# Antibody Fv edits against arsenate reductase

The target is an arsenate reductase from Pseudomonadota, an enzyme that reduces arsenate to arsenite. Its site combines an aspartate-bearing loop, an alanine-rich helix and neighbouring nonpolar and basic patches. The structures and binding outcomes described here are computed predictions, not measurements.

Target sequence: MITYWHNPRCSKSRAGLAFFEEKGVTVDVRLYQKDGPTLAELTKVQALLDVPAIQMMRRKDALFKELNLSADMDDAALLAAMAEHPALIERPIAFTATTARIGRPTEALAELL

Starting Fv: VH: QVQLVQSGAEVKKPGASVKVSCKASGYTLTERTINWMRQAPGQGLEWMGWISYDDGETTYADKFQGRVTFTLDTSISTAYMELSRLRSDDTAVYYCARKRRNPTDPGYYWGQGTLVTVSS VL: DVVMTQSPLSLPVTLGQPASISCRSSQSLLFIGGLQLLHWYLQKPGQSPQLLIYLASNRGSGVPDRFSGSGSGTDFTLKISRVEAEDVGVYYCMQGLQPPKTFGQGTKLEIK

Computed backbone of the complex, before any changes:
């Protein structure tokens, strides 16, 4: 089962859904800005992505600067910021029980098949 | 394992400059910062600033602003710290340090340190 | 700048006895999610600093359970329940809340 963190206003997030639809794959869509991921969920997804927490974030977003965040913060702090402020989360992110990918480029999502 | 290997000890005269290298090996370090710190003999640790691997953005502690420059050569995973207009009180061990990305084992991977001695 | 003040600066301890080090910050280190961005490092003689405690109370990897951290806001404590010979060195608290990152003056622990 693939979980898909979706923002309908984001073209890359829409492209990732279209990618799975074209492949005939059903995903469990989560509107993560409305139903925000918990710290535990973000921590698990970071482990599946195997990247620094900063790479899960929209660091060029105005909110990042408004919250006085920096790239040198501990991953635990950045994950806590994403749990509190889901708009900070990079999209789309899709994952299974064992594998996660950020859909940038969209073709990276193929690794979940 | 991540290792940070620094250039060797330097002896400089007042007014000169020094450039310390810090090479990351054993793992690609493309998405984190490199911090620079120093420790004068018998003194505590002093943070000098950082440079970001992913965009080259720098932050310098006010004390060093105008005298220190951090640079990167990402093709060889190497960071550099250059300190100019050296004074005798710049004599210290200079460390590079990279933030660990493990949320349950945070902190830094530290370089071995580079002794810079400034004497006339 | 956030000023970090440690006490004591010199700590002679008898082997097997407890030790306690205080760290006070000039402003609260409270962050999003209730995190306290205060860390403790040990620098053994001739070595680079090593992480002991992160986020005020969590032990770093491989750190013995005789080390514990506590505190919040501006007041933090590192405790060693039973000092061993390998614990000799200089202990630093460090704040990670905002640049410039700042350290306490250091507490030199010695066996008396």
């Amino acid at each position: 089962m693939i979980t898909y963190w979706h923002n309908p206003r984001c073209s890359k997030s829409r492209a990732g859904l279209a990618f799975f639809e074209e492949k005939g794959v059903t995903v469990d869509v989560r509107l993560y800005q409305k139903d925000g991921p918990t710290l535990a969920e973000l921590t698990k997804v970071q482990a599946l992505l195997d990247v620094p927490a900063i790479q899960m974030m929209r660091r060029k977003d105005a909110l990042f600067k408004e919250l006085n965040l920096s790239a040198d913060m501990d991953d635990a702090a950045l994950l806590a910021a994403m749990a509190e402020h889901p708009a900070l989360i990079e999209r789309p992110i899709a994952f299974t029980a064992t594998t996660a990918r950020i859909g940038r480029p969209t073709e990276a999502l193929a690794e979940l098949l | 394992q991540v290792q940070l290997v620094q250039s060797g000890a330097e002896v400089k005269k007042p007014g000169a400059s020094v450039k310390v290298s810090c090479k990351a090996s054993g793992y690609t370090l493309t998405e984190r910062t490199i911090n620079w710190m120093r420790q004068a003999p018998g003194q505590g640790l002093e943070w000098m600033g950082w440079i970001s691997y992913d965009d080259g953005e720098t932050t310098y502690a006010d004390k060093f602003q105008g005298r220190v420059t951090f640079t990167l050569d990402t093709s060889i995973s190497t960071a550099y710290m250059e300190l100019s207009r050296l004074r005798s009180d710049d004599t210290a061990v200079y460390y590079c340090a990279r933030k660990r990305r493990n949320p349950t084992d945070p902190g830094y991977y530290w370089g071995q340190g580079t002794l810079v001695t400034v004497s006339s | 700048d956030v000023v970090m003040t440690q006490s004591p600066l010199s700590l002679p301890v008898t082997l097997g006895q407890p030790a306690s080090i205080s760290c006070r910050s000039s402003q609260s280190l409270l962050f999003i999610g209730g995190l306290q961005l205060l860390h403790w490092y040990l620098q053994k003689p001739g070595q680079s600093p090593q992480l002991l405690i992160y986020l005020a109370s969590n032990r770093g990897s491989g750190v013995p359970d005789r080390f514990s951290g506590s505190g919040s806001g501006t007041d933090f404590t590192l405790k060693i329940s039973r000092v061993e010979a390998e614990d000799v060195g200089v202990y630093y608290c460090m704040q990670g809340l905002q640049p410039p990152k700042t350290f306490g003056q250091g507490t030199k622990l010695e066996i008396k």

H: and L: mark the binder's heavy and light chains, target residues have no prefix, and numbering is sequential along each chain.

In the starting model, H:T33, H:N35 and L:K101 make polar contacts with D72, while H:K99 and L:H39 engage D74. CDR-L1 lies along the helix from A77 to E84. This design is the initial running best.

## H:T33R + H:K99Y + L:F31D

This candidate is predicted to destabilize the complex strongly, and no reliable pose emerges. In the running best, H:T33 hydrogen-bonds to D72, H:K99 pairs with D74, and L:F31 rests on L69, M73 and A77. Removing a complementary charge and putting aspartate on a nonpolar patch are both plausible costs.

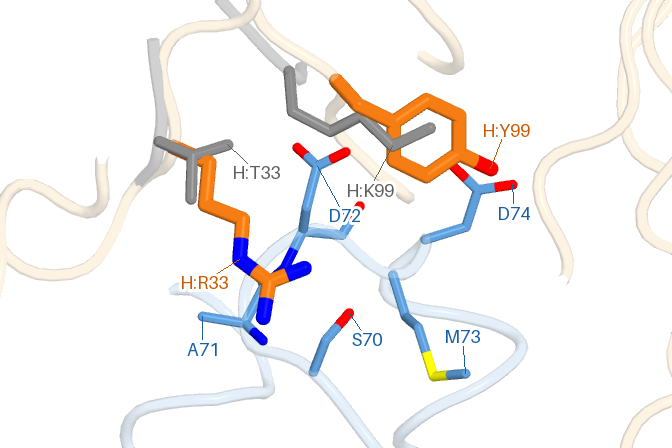
H:K99Y and H:T33R are overlaid on the earlier pose near A71, D72 and D74, with old side chains gray, new ones orange and target residues blue. Dashes in these pictures mark polar contacts in a single prediction; only those that persist from model to model count as bonds in the text.

## H:T33E + H:Y108S + L:L37V

Strong destabilization is predicted here too, with the binder's placement uncertain. Glutamate at H:33 may repel D72, threonine's former partner. The other edits shorten side chains that graze D72 (H:Y108) and cover A77 (L:L37), so the cause cannot be isolated.

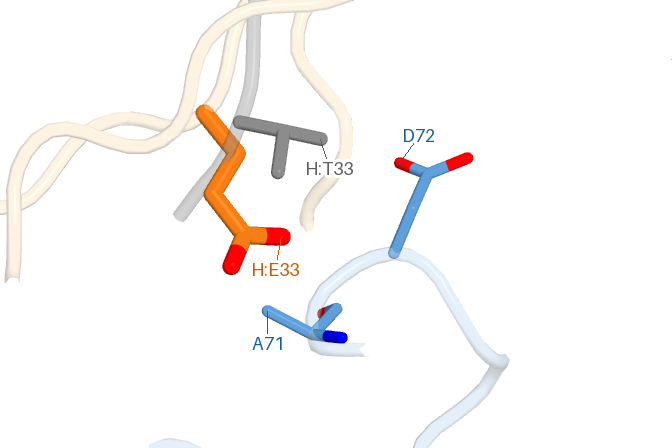
H:T33E is overlaid on the earlier pose beside A71 and D72.

## H:R32W + H:T33D + L:L37I

These edits are predicted to destabilize the complex severely, leaving no dependable structure. H:T33D again brings an acid toward D72. H:R32W puts a bulky ring where arginine only brushes I54, and L:L37I changes the branching over A77. Any of them could contribute.

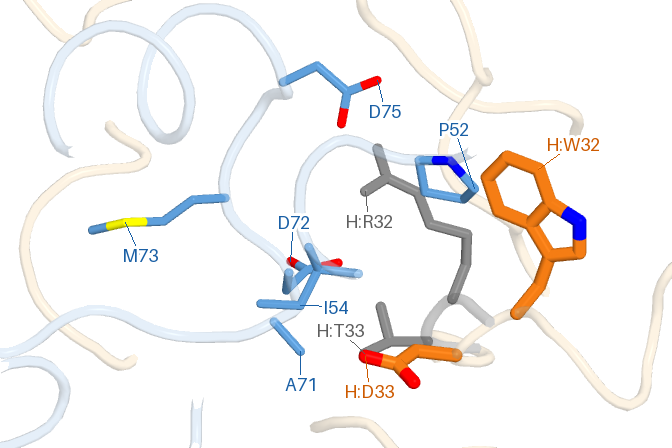
H:R32W and H:T33D are overlaid on the earlier pose near P52, I54, D72 and D75.

## H:T33G + H:R101F + L:I32V

Predicted stability is essentially unchanged, and the edits are not kept. Glycine gives up the hydrogen bond to D72 and the contact with A71, which H:W50 picks up. H:F101 covers V51 and P52 as arginine does, and L:V32 adds A80 to its contacts with A81 and E84. The threonine hydroxyl thus appears dispensable in this combination.

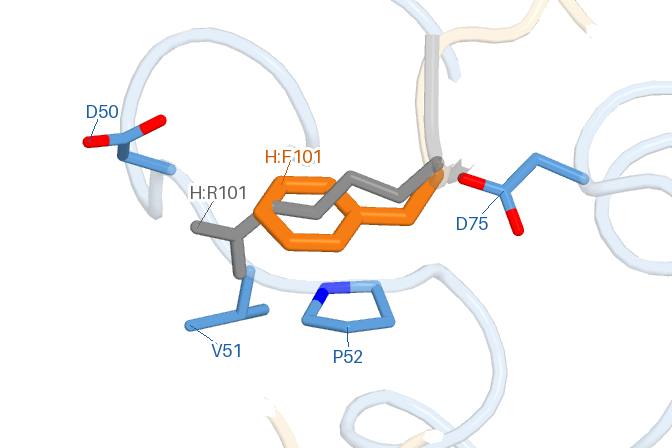
H:R101F is shown with D50, V51, P52 and D75.

## H:E31I + L:F31Y + L:L37S

The prediction is a greatly destabilized complex with no trustworthy pose. H:E31I changes a residue lying against P52, while both CDR-L1 edits introduce hydroxyls into the nonpolar contact around M73 and A77. Burying those groups without partners could be costly.

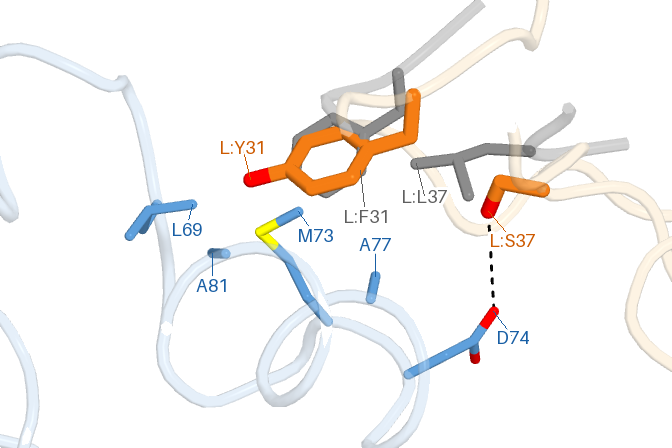
L:F31Y and L:L37S are shown with L69, M73, A77 and A81.

## H:N102G

This CDR-H3 edit is predicted to stabilize the complex and joins the running best. Asparagine only skims D75, whereas glycine hydrogen-bonds to it through the backbone, and neighbouring H:P103 gains contact with T43. Removing the side chain probably lets the loop settle closer to the target.

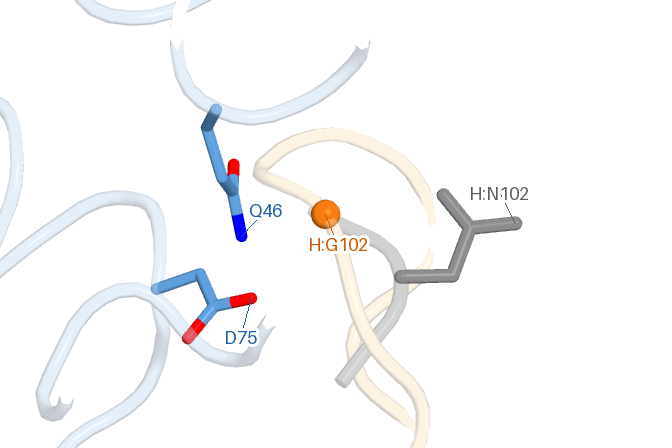
H:N102G is shown with Q46 and D75.

## H:D54E + L:F31Y + L:L55A

Against the new running best, this set is predicted to destabilize the complex sharply. L:Y31 keeps M73 and A77 but loses L69, and L:A55 gives up a marginal contact with A76. New salt bridges, from H:E54 to R59 and H:R32 to D75, apparently cannot compensate. Poorer aromatic packing is a possible cause.

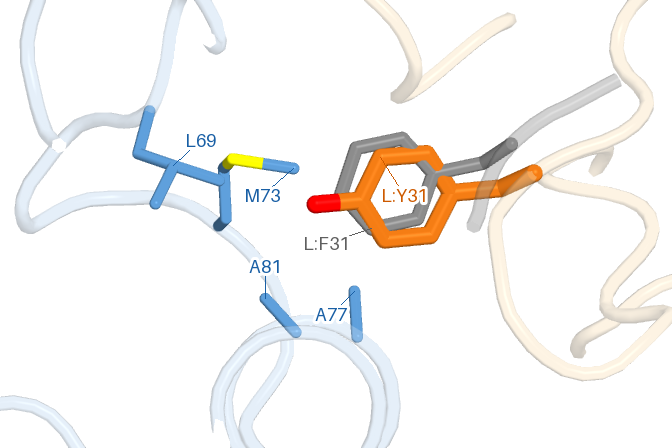
L:F31Y is shown with L69, M73, A77 and A81.

## H:T33R + H:G102R + H:P103Y

A large destabilization is predicted. H:R33 pairs with D72, H:R102 trades the D75 backbone bond for a salt bridge to D50, and H:Y103 extends to target residue L39. However, H:N35 loses its bond to D72, and packing by H:K99 on D72 and H:P106 on D74 disappears. The added contacts seem to come at the expense of the fit around the acidic loop.

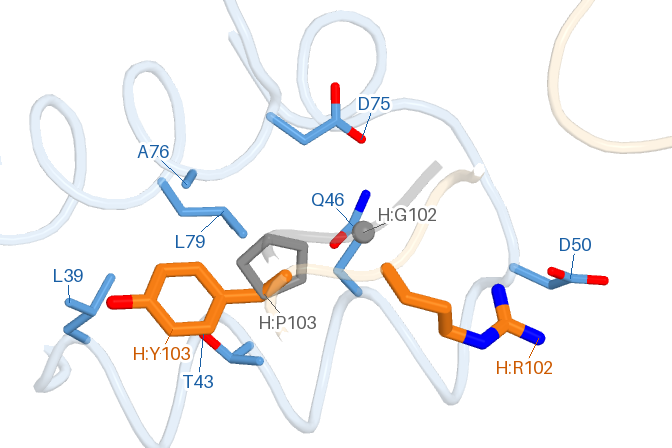
H:P103Y and H:G102R are shown with T43, D50, D75 and L79.

## H:R101W

This edit is predicted neither to stabilize nor to destabilize the complex appreciably, so the running best stands. Tryptophan retains packing against D50, V51 and P52 but loses arginine's salt bridge and hydrogen bond to D50. Its broad ring, or a new bond from H:K99 to the D72 backbone, may offset that loss.

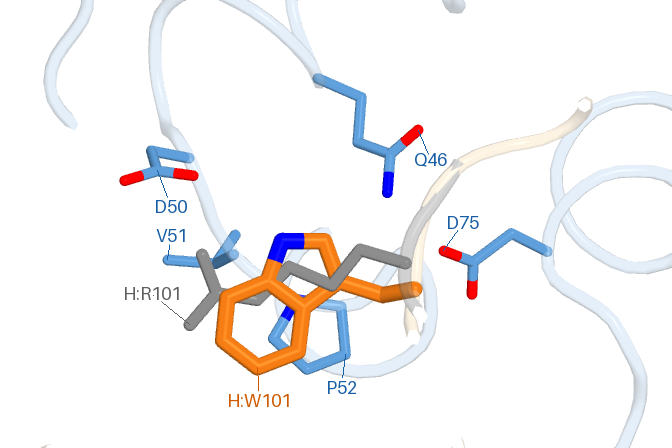
H:R101W is shown with Q46, D50, V51 and P52.

## H:S52F + H:R101W + L:G96V

Together these edits are predicted to stabilize the complex, and all are carried forward. In CDR-H2, H:F52 lies against R59, which serine scarcely reaches, and H:D55 gains a salt bridge to K60. H:W101 again covers D50 through P52, L:V96 only grazes D74, and H:P103 loses A76 and L79. Since H:R101W alone is neutral, the gain likely requires one or both of its companions.

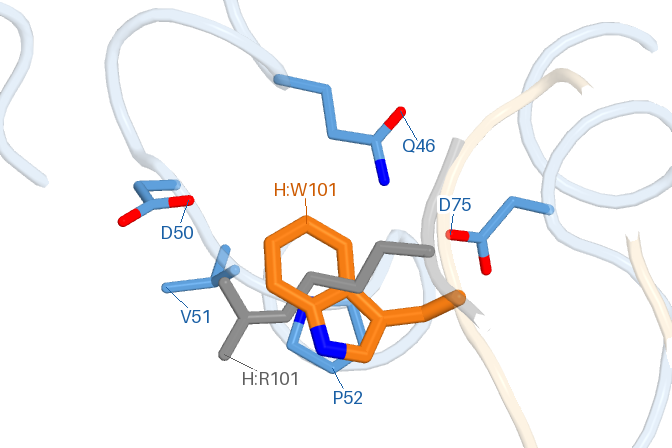
H:R101W is shown beside D50, V51, P52 and D75.

## H:T33R

Alone, this edit is predicted to destabilize the complex and is dropped. Arginine bonds to the A71 backbone in place of threonine's contacts with D72, and H:N35 also loses its D72 bond. H:P103 regains A76 and L79, but the long side chain probably disrupts the more important arrangement around D72.

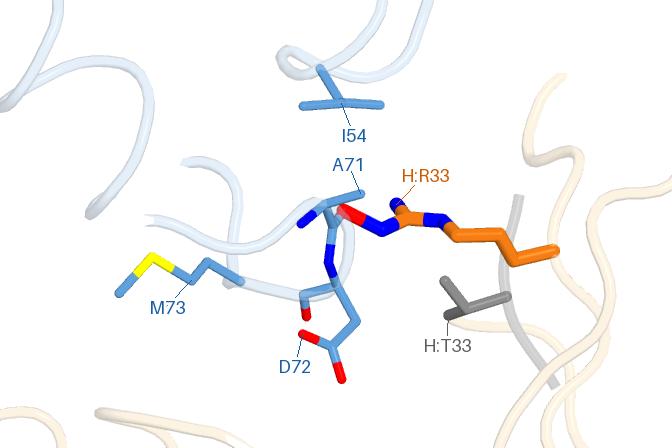
H:T33R is shown with I54, A71, D72 and M73.

## H:I34M + H:P103V + L:P99A

This candidate is predicted to stabilize the complex and becomes the running best. Neither H:34 nor L:99 makes lasting target contact before or after, and H:V103 replaces proline's packing against T43 with glancing contacts. Elsewhere, H:T33 gains A71 and H:D54 pairs with R59. The edited residues' contacts do not explain the gain, though replacing prolines may let the loops adjust.

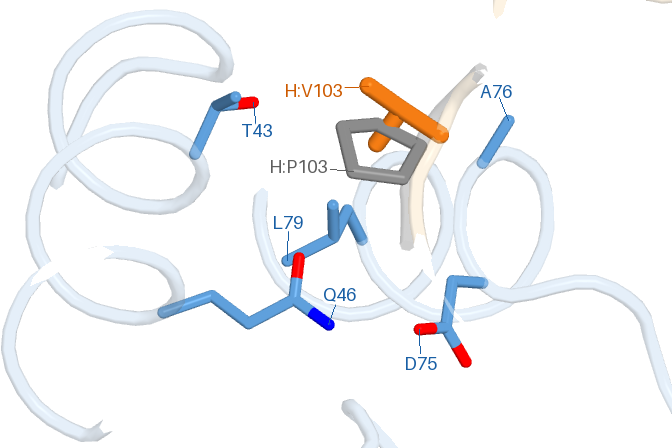
H:P103V is shown with T43, Q46, D75, A76 and L79.

## H:N35D + H:V103I + H:Y108L

The combination is predicted to destabilize the complex. H:D35 puts a negative charge beside D72 in place of a hydrogen bond, and the D72 bonds from H:Y108 and H:T33 also vanish. Those changes likely outweigh a new bond from H:W50 to D72 and the closer fit of H:I103 against T43 and A76.

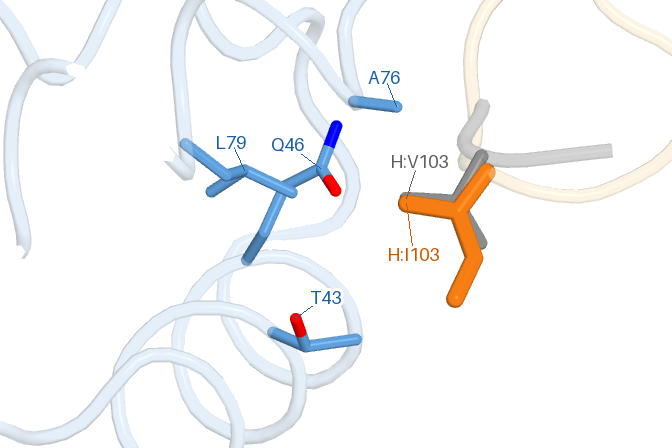
H:V103I is shown with T43, Q46, A76 and L79.

## H:T33R + H:W101N + H:P106K

Severe destabilization is predicted, without a credible binding pose. H:T33R is already unfavorable alone. Here it accompanies removal of the ring covering D50 through P52 and of the proline against D74, which may compound the damage.

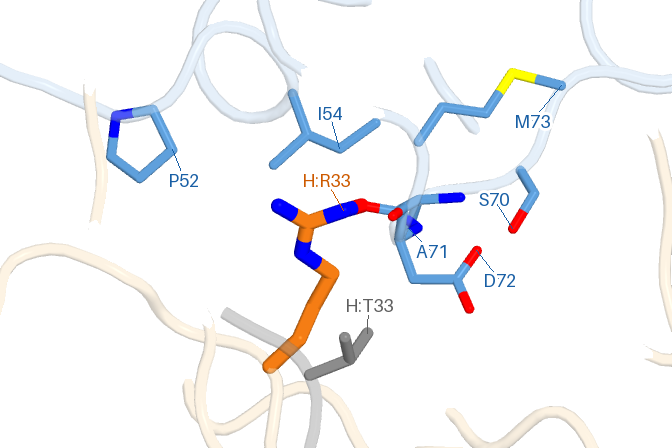
H:T33R is shown with P52, I54, A71 and D72.

## H:D55E

The complex is predicted to be about as stable as before, so aspartate stays. The longer glutamate keeps the salt bridge to K60 but loses the one to R59, suggesting that this CDR-H2 position need not engage both.

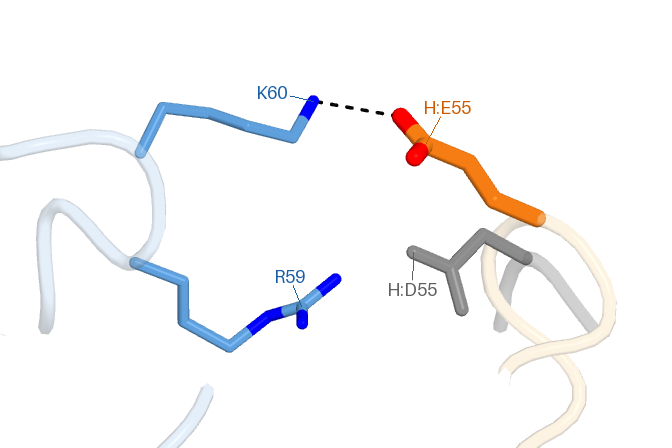
H:D55E is shown with R59 and K60.

## H:G102N + L:F31I + L:L37M

These edits are predicted to destabilize the complex greatly. Restoring asparagine removes the backbone bond to D75, undoing an earlier gain. L:I31 keeps M73 but loses L69 and A77, while L:M37 still covers A77. The CDR-H3 reversal and the missing aromatic ring plausibly both contribute.

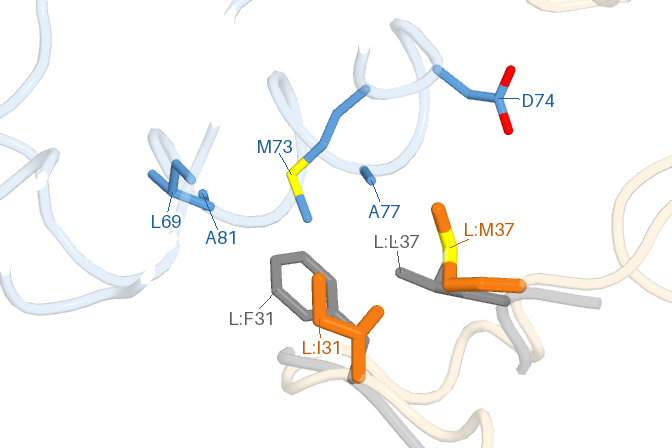
L:F31I and L:L37M are shown with L69, M73, D74 and A77.

## H:E31L + H:K99R + L:I32L

Destabilization is predicted, and the running best is retained. H:R99 forms salt bridges with both D72 and D74, but neither it nor H:P106 now packs against D74. H:L31 settles against P52 and Q55, L:L32 loses A80, and H:D54 loses its R59 salt bridge. Close fit at D74 may matter more than extra charge pairing, although the edits are not separated.

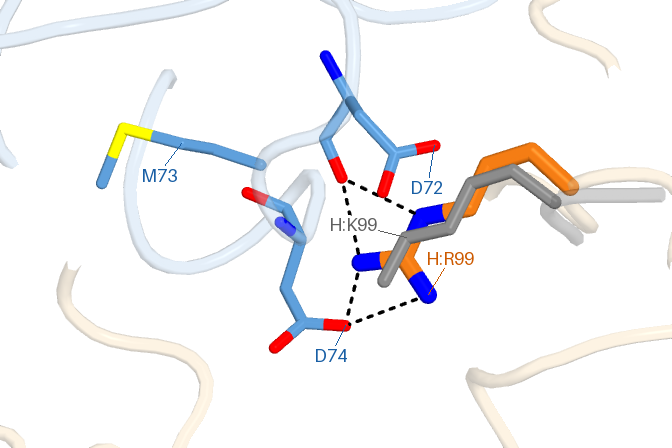
H:K99R is shown with D72, M73 and D74.

## H:I34M + H:S52F + H:R101W + H:N102G + H:P103V + L:G96V + L:P99A

The overall best design carries these edits. Together they are predicted to stabilize the complex greatly relative to the start, with a confidently modelled interface.

Final Fv: VH: QVQLVQSGAEVKKPGASVKVSCKASGYTLTERTMNWMRQAPGQGLEWMGWIFYDDGETTYADKFQGRVTFTLDTSISTAYMELSRLRSDDTAVYYCARKRWGVTDPGYYWGQGTLVTVSS VL: DVVMTQSPLSLPVTLGQPASISCRSSQSLLFIGGLQLLHWYLQKPGQSPQLLIYLASNRGSGVPDRFSGSGSGTDFTLKISRVEAEDVGVYYCMQVLQAPKTFGQGTKLEIK

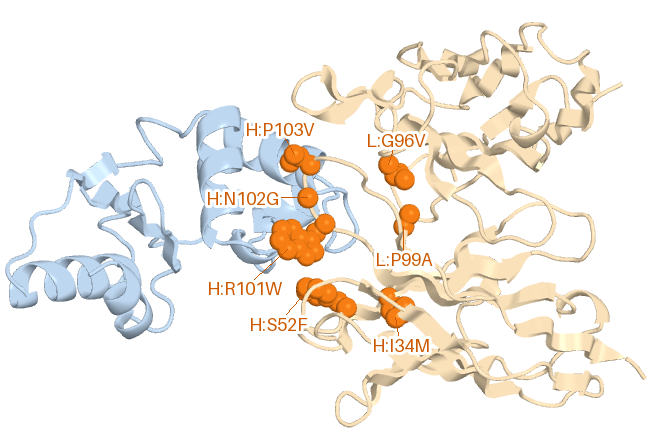
The final complex is shown with the target pale blue, the binder pale orange and side chains that differ from the start as orange spheres.

## What this target wants from a binder

The predictions favor a close-fitting polar pocket for D72 and D74. H:T33, H:N35, H:Y108 and L:H39 supply hydrogen bonds, H:K99 and L:K101 supply positive charge, and H:W50 and H:P106 provide packing. H:33 appears to need a small, uncharged residue.

Beside that pocket, the predictions favor nonpolar CDR-L1 side chains, particularly L:F31 over L69, M73 and A77, and L:L37 on A77. Every candidate replacing either fares much worse, though always alongside other edits.

In CDR-H3, glycine at H:102 is favored for backbone contact with D75, while H:101 accepts arginine or an aromatic ring over V51 and P52. In CDR-H2, the best model meets R59 and K60 with acids at H:54, H:55 and H:57, supported by phenylalanine at H:52.

The predictions argue against acids near D72, arginine at H:33, polar groups on the CDR-L1 packing face, and new salt bridges that cost the existing fit around the acidic loop.